Researcher: The binder covers a surface made mostly of loops on its target, a DUF4275 family protein from an unclassified Exiguobacterium.

The target sequence is: MEQLIRQLTFKRVGVTLVESGGRLLRERWRNTFLDEGRQVRPFLWEQLLESDVKGTKADDAFNRAKTWKCYLFFESSTDIAILDFSQSKLVKRSDFVVWESEYADLYIVDEHMTWTYVVPHEQEYGPYFIKRIKGEPK

The starting 86-residue minibinder is: GLKPVPEIEKIFFKRLKKYFLEAGFSPKEVQKEWSKVSRKFREKREKMGIGNEITIENALKIYKEVAKEDPALAKALEKVEKELLQ

In silico complex, binder last:
């Protein structure tokens, strides 16, 4: 994760590594943002609810929504981080693109599961931004 | 046995990355090459009706098909295949 931390620190994002609790975080995220009809697809980012907020629109929405406490998790690693954007610069997809295979697909979510920002390793897809209002039907 | 596709892609990317770097790719070029390879792997896998799990052997066959149009991948895959046969 060193490359990702360097890239985020350059943008003044606070990064705190967390060693546990990832299973519950991922389960809440899956229940909130995935389409049940797509769960046969291999990658979590392939299973997302349909959204027209993607690409640079997703970057813009993320910059408006990001806060002092967001969770970061990955497709292919059990690692978790807490991200603090309170003093950060504007970010874009390229700030999250790394060559470390364990961290190539990444997922950011707010503390309350109201939105997620998703960066697939396949550069022709995403990023995606999905907003859910608590209690609102899918 | 069968493994989830994301785990298979992580296994292959980790090994292929080494050989792309040895062949003179920059880290940025490795990421671009892997993004392309991963997309073509997914396209061929889907056409074959393979869902979210695959064996290393069958994954290697698909990467070899992708490599028919990608000499750098073909060369790196030769080395990865030798490692997997050990």
């Amino acid at each position: 994760m060193e490359q990702l931390i360097r890239q985020l620190t350059f943008k003044r994002v606070g990064v705190t590594l967390v060693e546990s609790g990832g299973r519950l975080l991922r389960e809440r995220w899956r229940n909130t943002f995935l389409d049940e009809g797509r769960q046969v697809r291999p990658f979590l980012w392939e299973q997302l609810l349909e959204s027209d907020v993607k690409g640079t629109k997703a970057d813009d929405a993320f910059n408006r929504a990001k806060t002092w406490k967001c969770y970061l998790f990955f497709e292919s690693s059990t690692d978790i981080a807490i991200l603090d954007f309170s003093q950060s610069k504007l970010v874009k997809r390229s700030d999250f693109v790394v060559w470390e295979s364990e961290y190539a697909d990444l997922y950011i979510v707010d503390e309350h599961m109201t939105w997620t920002y998703v960066v697939p390793h396949e550069q022709e897809y995403g990023p995606y931004f999905i907003k859910r209002i608590k209690g609102e039907p899918k | 046995g069968l493994k989830p596709v994301p785990e298979i892609e992580k296994i292959f990317f980790k090994r292929l990355k080494k050989y792309f770097l040895e062949a003179g790719f920059s880290p940025k070029e490795v990421q671009k090459e892997w993004s392309k390879v991963s997309r073509k792997f997914r396209e061929k896998r889907e056409k074959m009706g393979i869902g979210n799990e695959i064996t290393i052997e069958n994954a290697l066959k698909i990467y070899k098909e992708v490599a028919k149009e990608d000499p750098a991948l073909a060369k790196a895959l030769e080395k990865v295949e030798k490692e997997l046969l050990q």

Modeller: The binder meets that surface mainly with its first two helices. Every structure here is computed, as is every verdict on binding; nothing is measured.

Researcher: What does p.Glu46Asn do? The binder's Glu46, in helix 2, lies near a like charge, the target's own Glu46.

Modeller: The design comes out far behind the start in the prediction, with no reliable placement on the target. Removing a repulsion might seem helpful, and the contacts don't explain the loss.

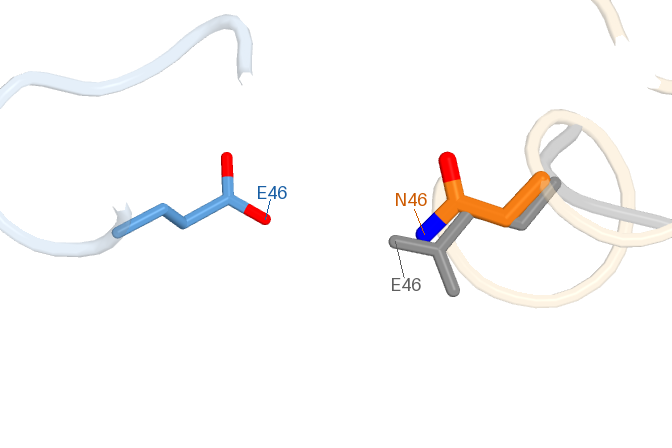
The p.Glu46Asn swap is overlaid on the earlier pose near target Glu46, with the old side chain gray, the new one orange and the target blue. The close-ups each come from a single predicted structure, whose polar contacts are dashed; the discussion ignores those that don't recur across predictions.

Researcher: What about p.Lys10Met, p.Leu21Glu and p.Gln31Leu together? In helix 1, Lys10 touches target Glu102 and hydrogen-bonds to Ser76's backbone, while Leu21 meets Trp99. Gln31, in helix 2, lies against target Val97, Val98 and Trp99.

Modeller: This design comes out ahead in the prediction and becomes the running best. Met10 rests against target Ser101 and Glu102, Leu31 against Val98 and Trp99, and Glu21 has no lasting contact. Binder Lys14 nestles against Glu102, while Phe13 leaves Trp99. Leucine may suit that greasy patch, but no single swap can take the credit.

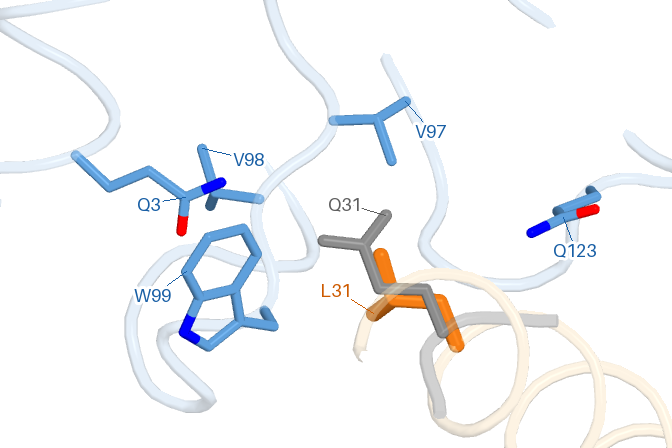
The p.Gln31Leu swap is shown with target Gln3, Val97, Val98, Trp99 and Gln123.

Researcher: And p.Arg39Lys? Arg39, in helix 2, leans on target Glu124 and forms a salt bridge with it.

Modeller: The prediction puts it about level, so arginine stays. Lysine keeps the same contacts, suggesting that either long, positive side chain serves.

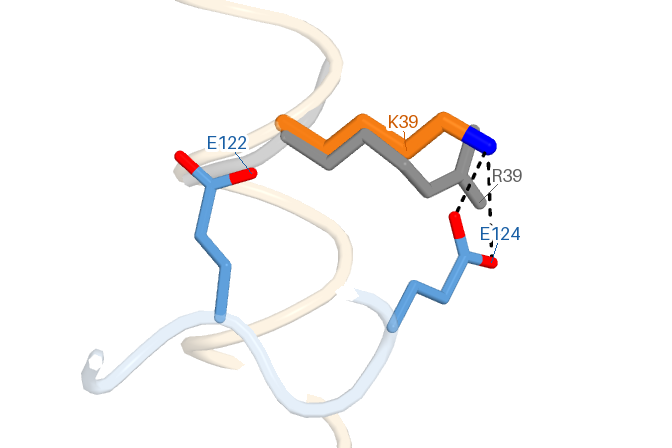
The p.Arg39Lys swap appears beside target Glu122 and Glu124.

Researcher: How does p.Arg42Pro fare? Arg42, also in helix 2, has a salt bridge to target Glu122 and both touches and hydrogen-bonds to Tyr125.

Modeller: It comes out far behind the running best in the prediction. The binder sits differently, with Pro42 only grazing target Val40. Proline cannot replace those polar bonds and probably disrupts the helix too.

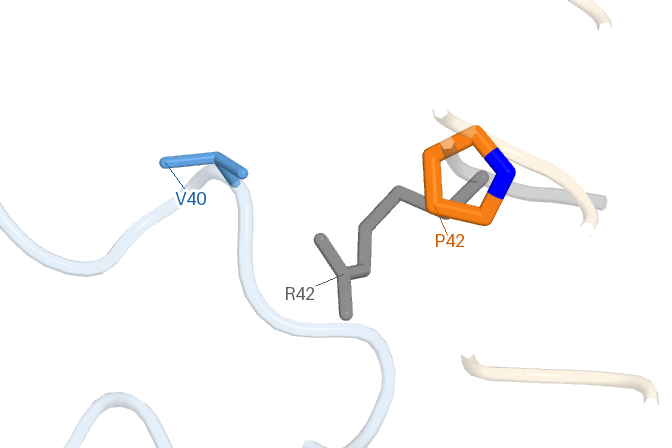
The p.Arg42Pro swap is shown near target Val40, with the old binder overlaid on the new pose.

Researcher: In a binder loop, Asn52 touches target Pro42. What happens with p.Asn52Asp?

Modeller: In the prediction it falls far behind, and no dependable pose emerges. The shape hardly changes, so the added negative charge or the lost amide hydrogen-bond donor may be responsible.

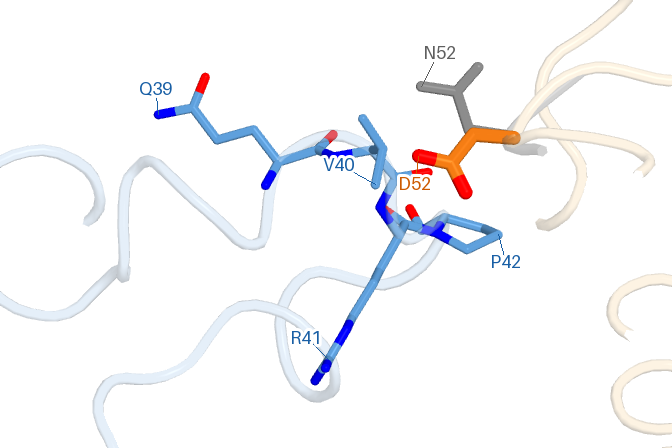
The p.Asn52Asp swap is overlaid on the earlier pose by target Gln39, Val40, Arg41 and Pro42.

Researcher: Pro27, early in helix 2, rests on target Trp99. What about p.Pro27Gln?

Modeller: That design comes out ahead in the prediction and is the new running best. Gln27 still touches Trp99. Binder Lys17 gains a hydrogen bond to target Ser101, Ser38 one to Glu122, and Arg42 a salt bridge to target Glu46, while Leu31 loses Val98. A flexible side chain may let both helices settle more favorably.

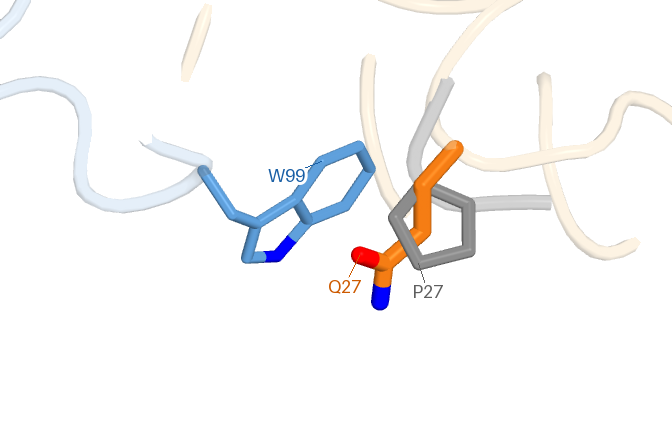
The p.Pro27Gln swap is shown against target Trp99.

Researcher: With Gln27 in place, what does p.Arg39Lys do? Arg39 still pairs with target Glu124.

Modeller: Again it comes out roughly even in the prediction, and is not carried forward. Lysine preserves the contact and salt bridge, so charge probably matters more than the tip's shape.

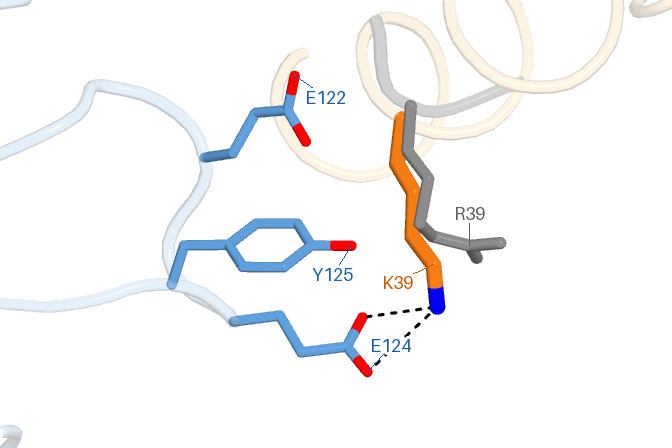
The p.Arg39Lys swap is drawn with target Glu122, Glu124 and Tyr125.

Researcher: Take p.Pro6Asn, p.Lys14Pro and p.Lys17Arg, all in helix 1. Pro6 touches target Pro42 and Phe43. Lys14 touches Ser101 and has a salt bridge to Glu102. Lys17 lies along Trp99, hydrogen-bonding to its backbone and to Ser101.

Modeller: Together they come out far behind in the prediction, without a trustworthy pose. A mid-helix proline that also removes a salt bridge is a plausible cause, but the swaps can't be separated.

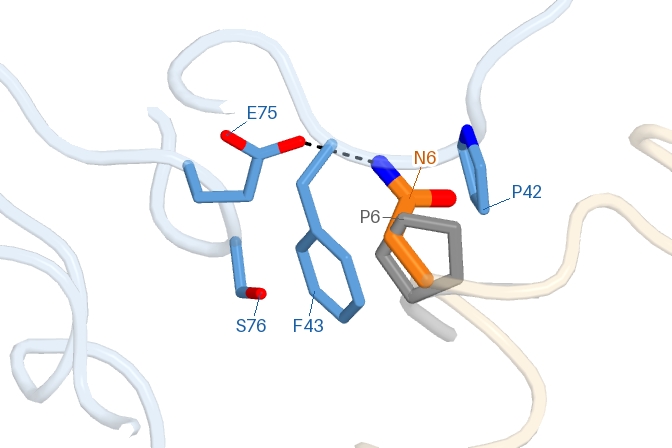
The p.Pro6Asn swap is shown with target Pro42, Phe43, Glu75 and Ser76.

Researcher: Binder Glu46 still faces the target's Glu46. How about p.Glu46Gln?

Modeller: It is about level in the prediction, so glutamate remains. Gln46 just brushes target Glu46, and binder Met10 loses Ser101. Neutralizing the charge apparently buys little. Given the asparagine result, length or helix preference may matter more, though that swap was in an earlier design.

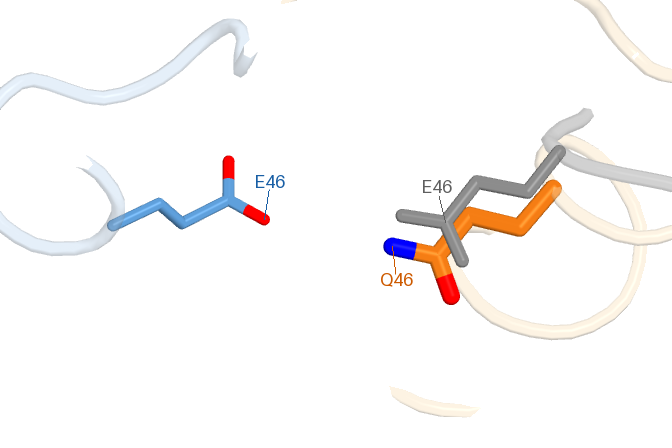
The p.Glu46Gln swap is shown opposite target Glu46.

Researcher: Ser38, in helix 2, hydrogen-bonds to target His121 and Glu122. What does p.Ser38Asn do?

Modeller: The design comes out behind in the prediction. Asn38 keeps the His121 bond and touches Glu122, but no longer bonds to it. Binder Lys17 loses its Ser101 bond, while Glu9 gains one to His121 and approaches the like-charged Glu122. Serine's small hydroxyl seems the better fit.

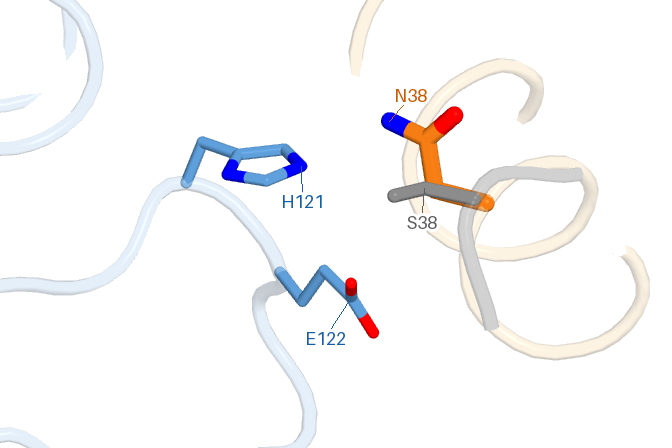
The p.Ser38Asn swap appears with target His121 and Glu122.

Researcher: And p.Gln27Tyr, where binder Gln27 meets target Trp99?

Modeller: The prediction leaves it far behind, with no convincing placement. Proline and glutamine both fit here, so a bulky aromatic ring may be too much.

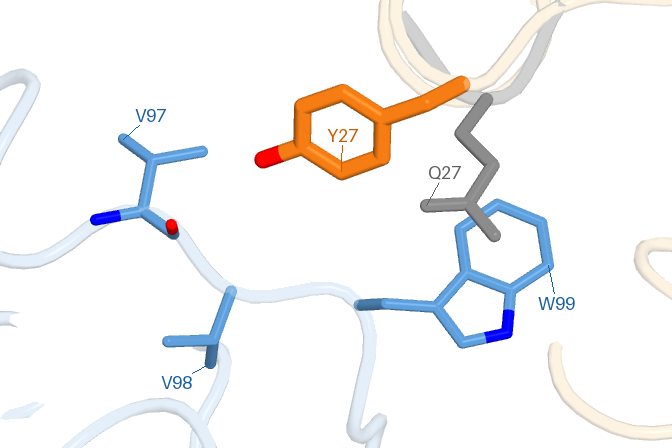
The p.Gln27Tyr swap is overlaid on the earlier pose by target Val97, Val98 and Trp99.

Researcher: Ser35, in helix 2, sits against target Glu122 and Gln123 and hydrogen-bonds to the latter's backbone. What about p.Ser35His?

Modeller: It comes out far behind in the prediction, and the pose is uncertain. Serine reaches that backbone at close range, probably leaving no room for a ring.

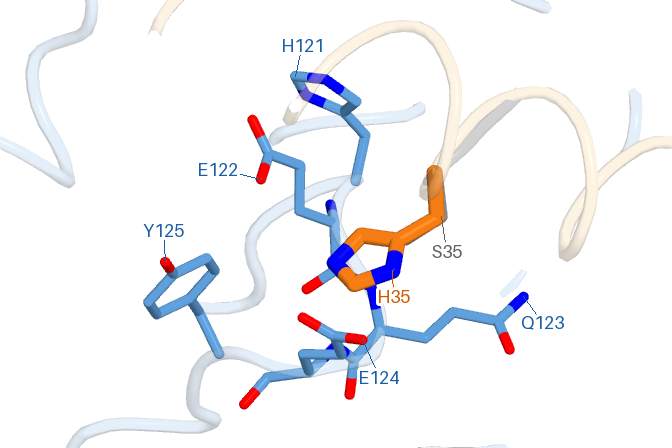
The p.Ser35His swap is overlaid on the earlier pose beside target His121 through Tyr125.

Researcher: Glu9, in helix 1, touches target Phe43. How does p.Glu9His fare?

Modeller: It comes out ahead in the prediction and becomes the running best. His9 also touches Phe43, although binder Arg42 loses its salt bridge to target Glu46. A ring may suit phenylalanine better, and shedding negative charge may help on this acidic surface.

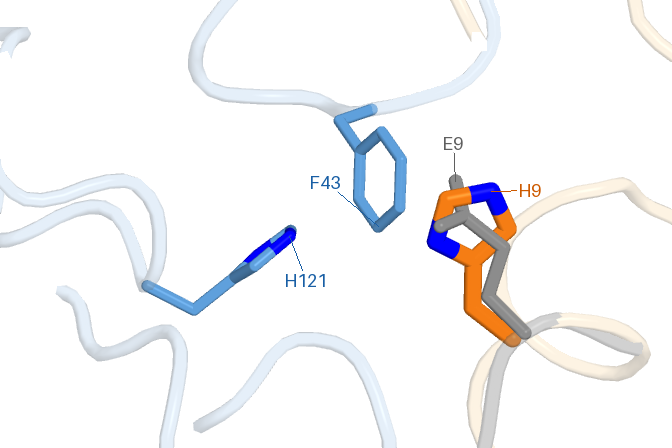
The p.Glu9His swap is shown with target Phe43 and His121.

Researcher: What about p.Pro6His, p.Met10Leu and p.Phe13Leu in helix 1? Pro6 touches target Pro42 and Phe43, Met10 meets Ser101 and Glu102, and Phe13 meets Ser101.

Modeller: In the prediction this design comes out far behind. His6 keeps Phe43 but trades Pro42 for Glu75, while both leucines retain their predecessors' partners. Losing Pro42 may matter, though the blame could be shared.

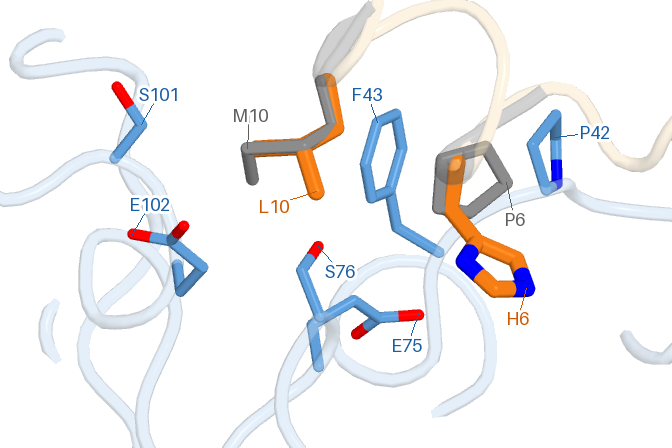
The p.Pro6His and p.Met10Leu swaps are drawn with target Pro42, Phe43, Glu75, Ser76, Ser101 and Glu102.

Researcher: Lys64, in helix 3, has no persistent target contact. What does p.Lys64Arg do?

Modeller: It comes out about even in the prediction, so lysine stays. Arg64 also stays clear of the target, as expected for a conservative swap outside the interface. Binder Asn52 gains a hydrogen bond to target Val40's backbone, without evident benefit.

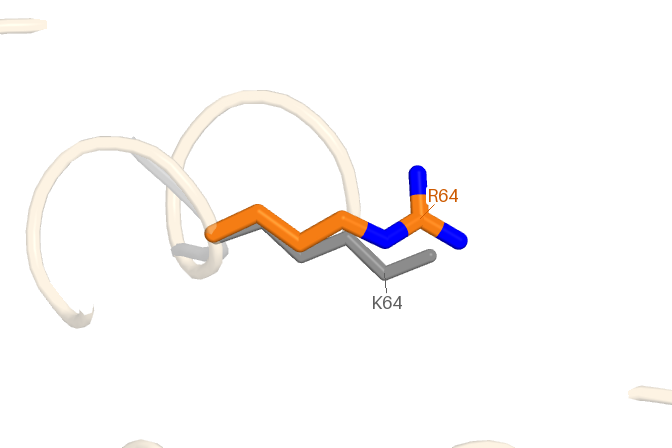
The p.Lys64Arg swap is shown with no target residue close enough to draw.

Researcher: And p.Pro6Tyr alone, where binder Pro6 touches target Pro42 and Phe43?

Modeller: That comes out far behind in the prediction. Tyr6 keeps only Phe43; binder Met10 picks up Ser76, and Arg39 lies less snugly against Glu124. Like histidine, tyrosine loses Pro42, suggesting that compact proline fits this corner particularly well.

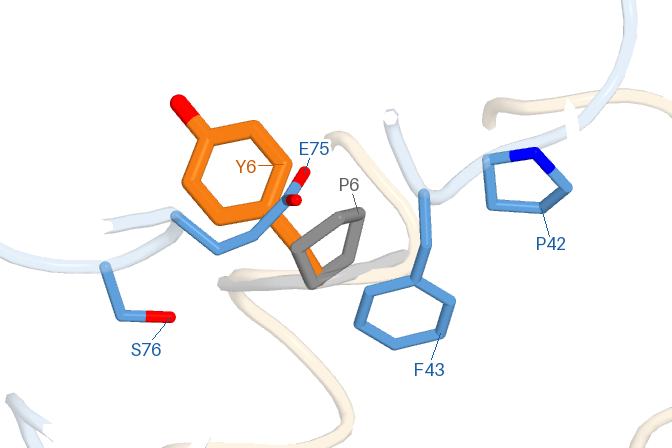
The p.Pro6Tyr swap appears with target Pro42, Phe43, Glu75 and Ser76.

Researcher: Which design is best overall?

Modeller: The one carrying p.Glu9His, p.Lys10Met, p.Leu21Glu, p.Pro27Gln and p.Gln31Leu. It comes out far ahead of the start in the prediction, with a confidently modelled interface.

Its sequence is: GLKPVPEIHMIFFKRLKKYFEEAGFSQKEVLKEWSKVSRKFREKREKMGIGNEITIENALKIYKEVAKEDPALAKALEKVEKELLQ

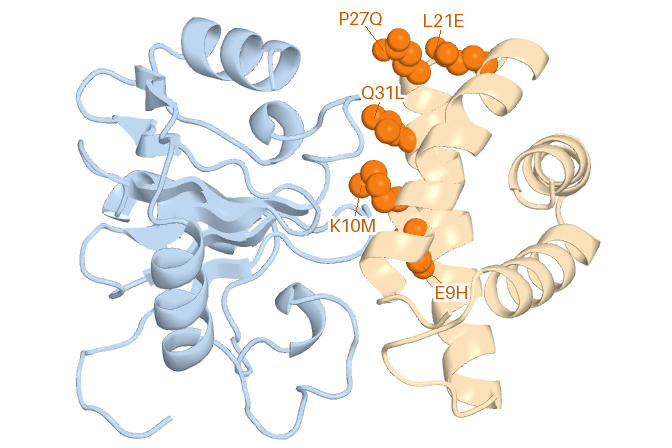
The final complex shows the target in pale blue, the binder in pale orange and the side chains changed from the start as orange spheres.

Researcher: So what does this target want from a binder?

Modeller: The predictions favor compact Pro6 and the His9 ring against target Pro42 and Phe43, with neutral Asn52 nearby. Target Trp99 is surrounded by binder Lys17, Gln27, Val30, Leu31 and Glu21, which touches it in the final model; position 27 prefers glutamine to proline or tyrosine.

Positive side chains meet the target's acids: Lys14 at Glu102, Arg42 at Glu122, and arginine or lysine at position 39 for Glu124. Small serines at binder positions 35 and 38 hydrogen-bond to the loop from His121 to Gln123.

The predictions argue against enlarging those serines, putting tyrosine at 6 or 27, introducing mid-helix prolines, placing aspartate at 52, or shortening position 46 to asparagine.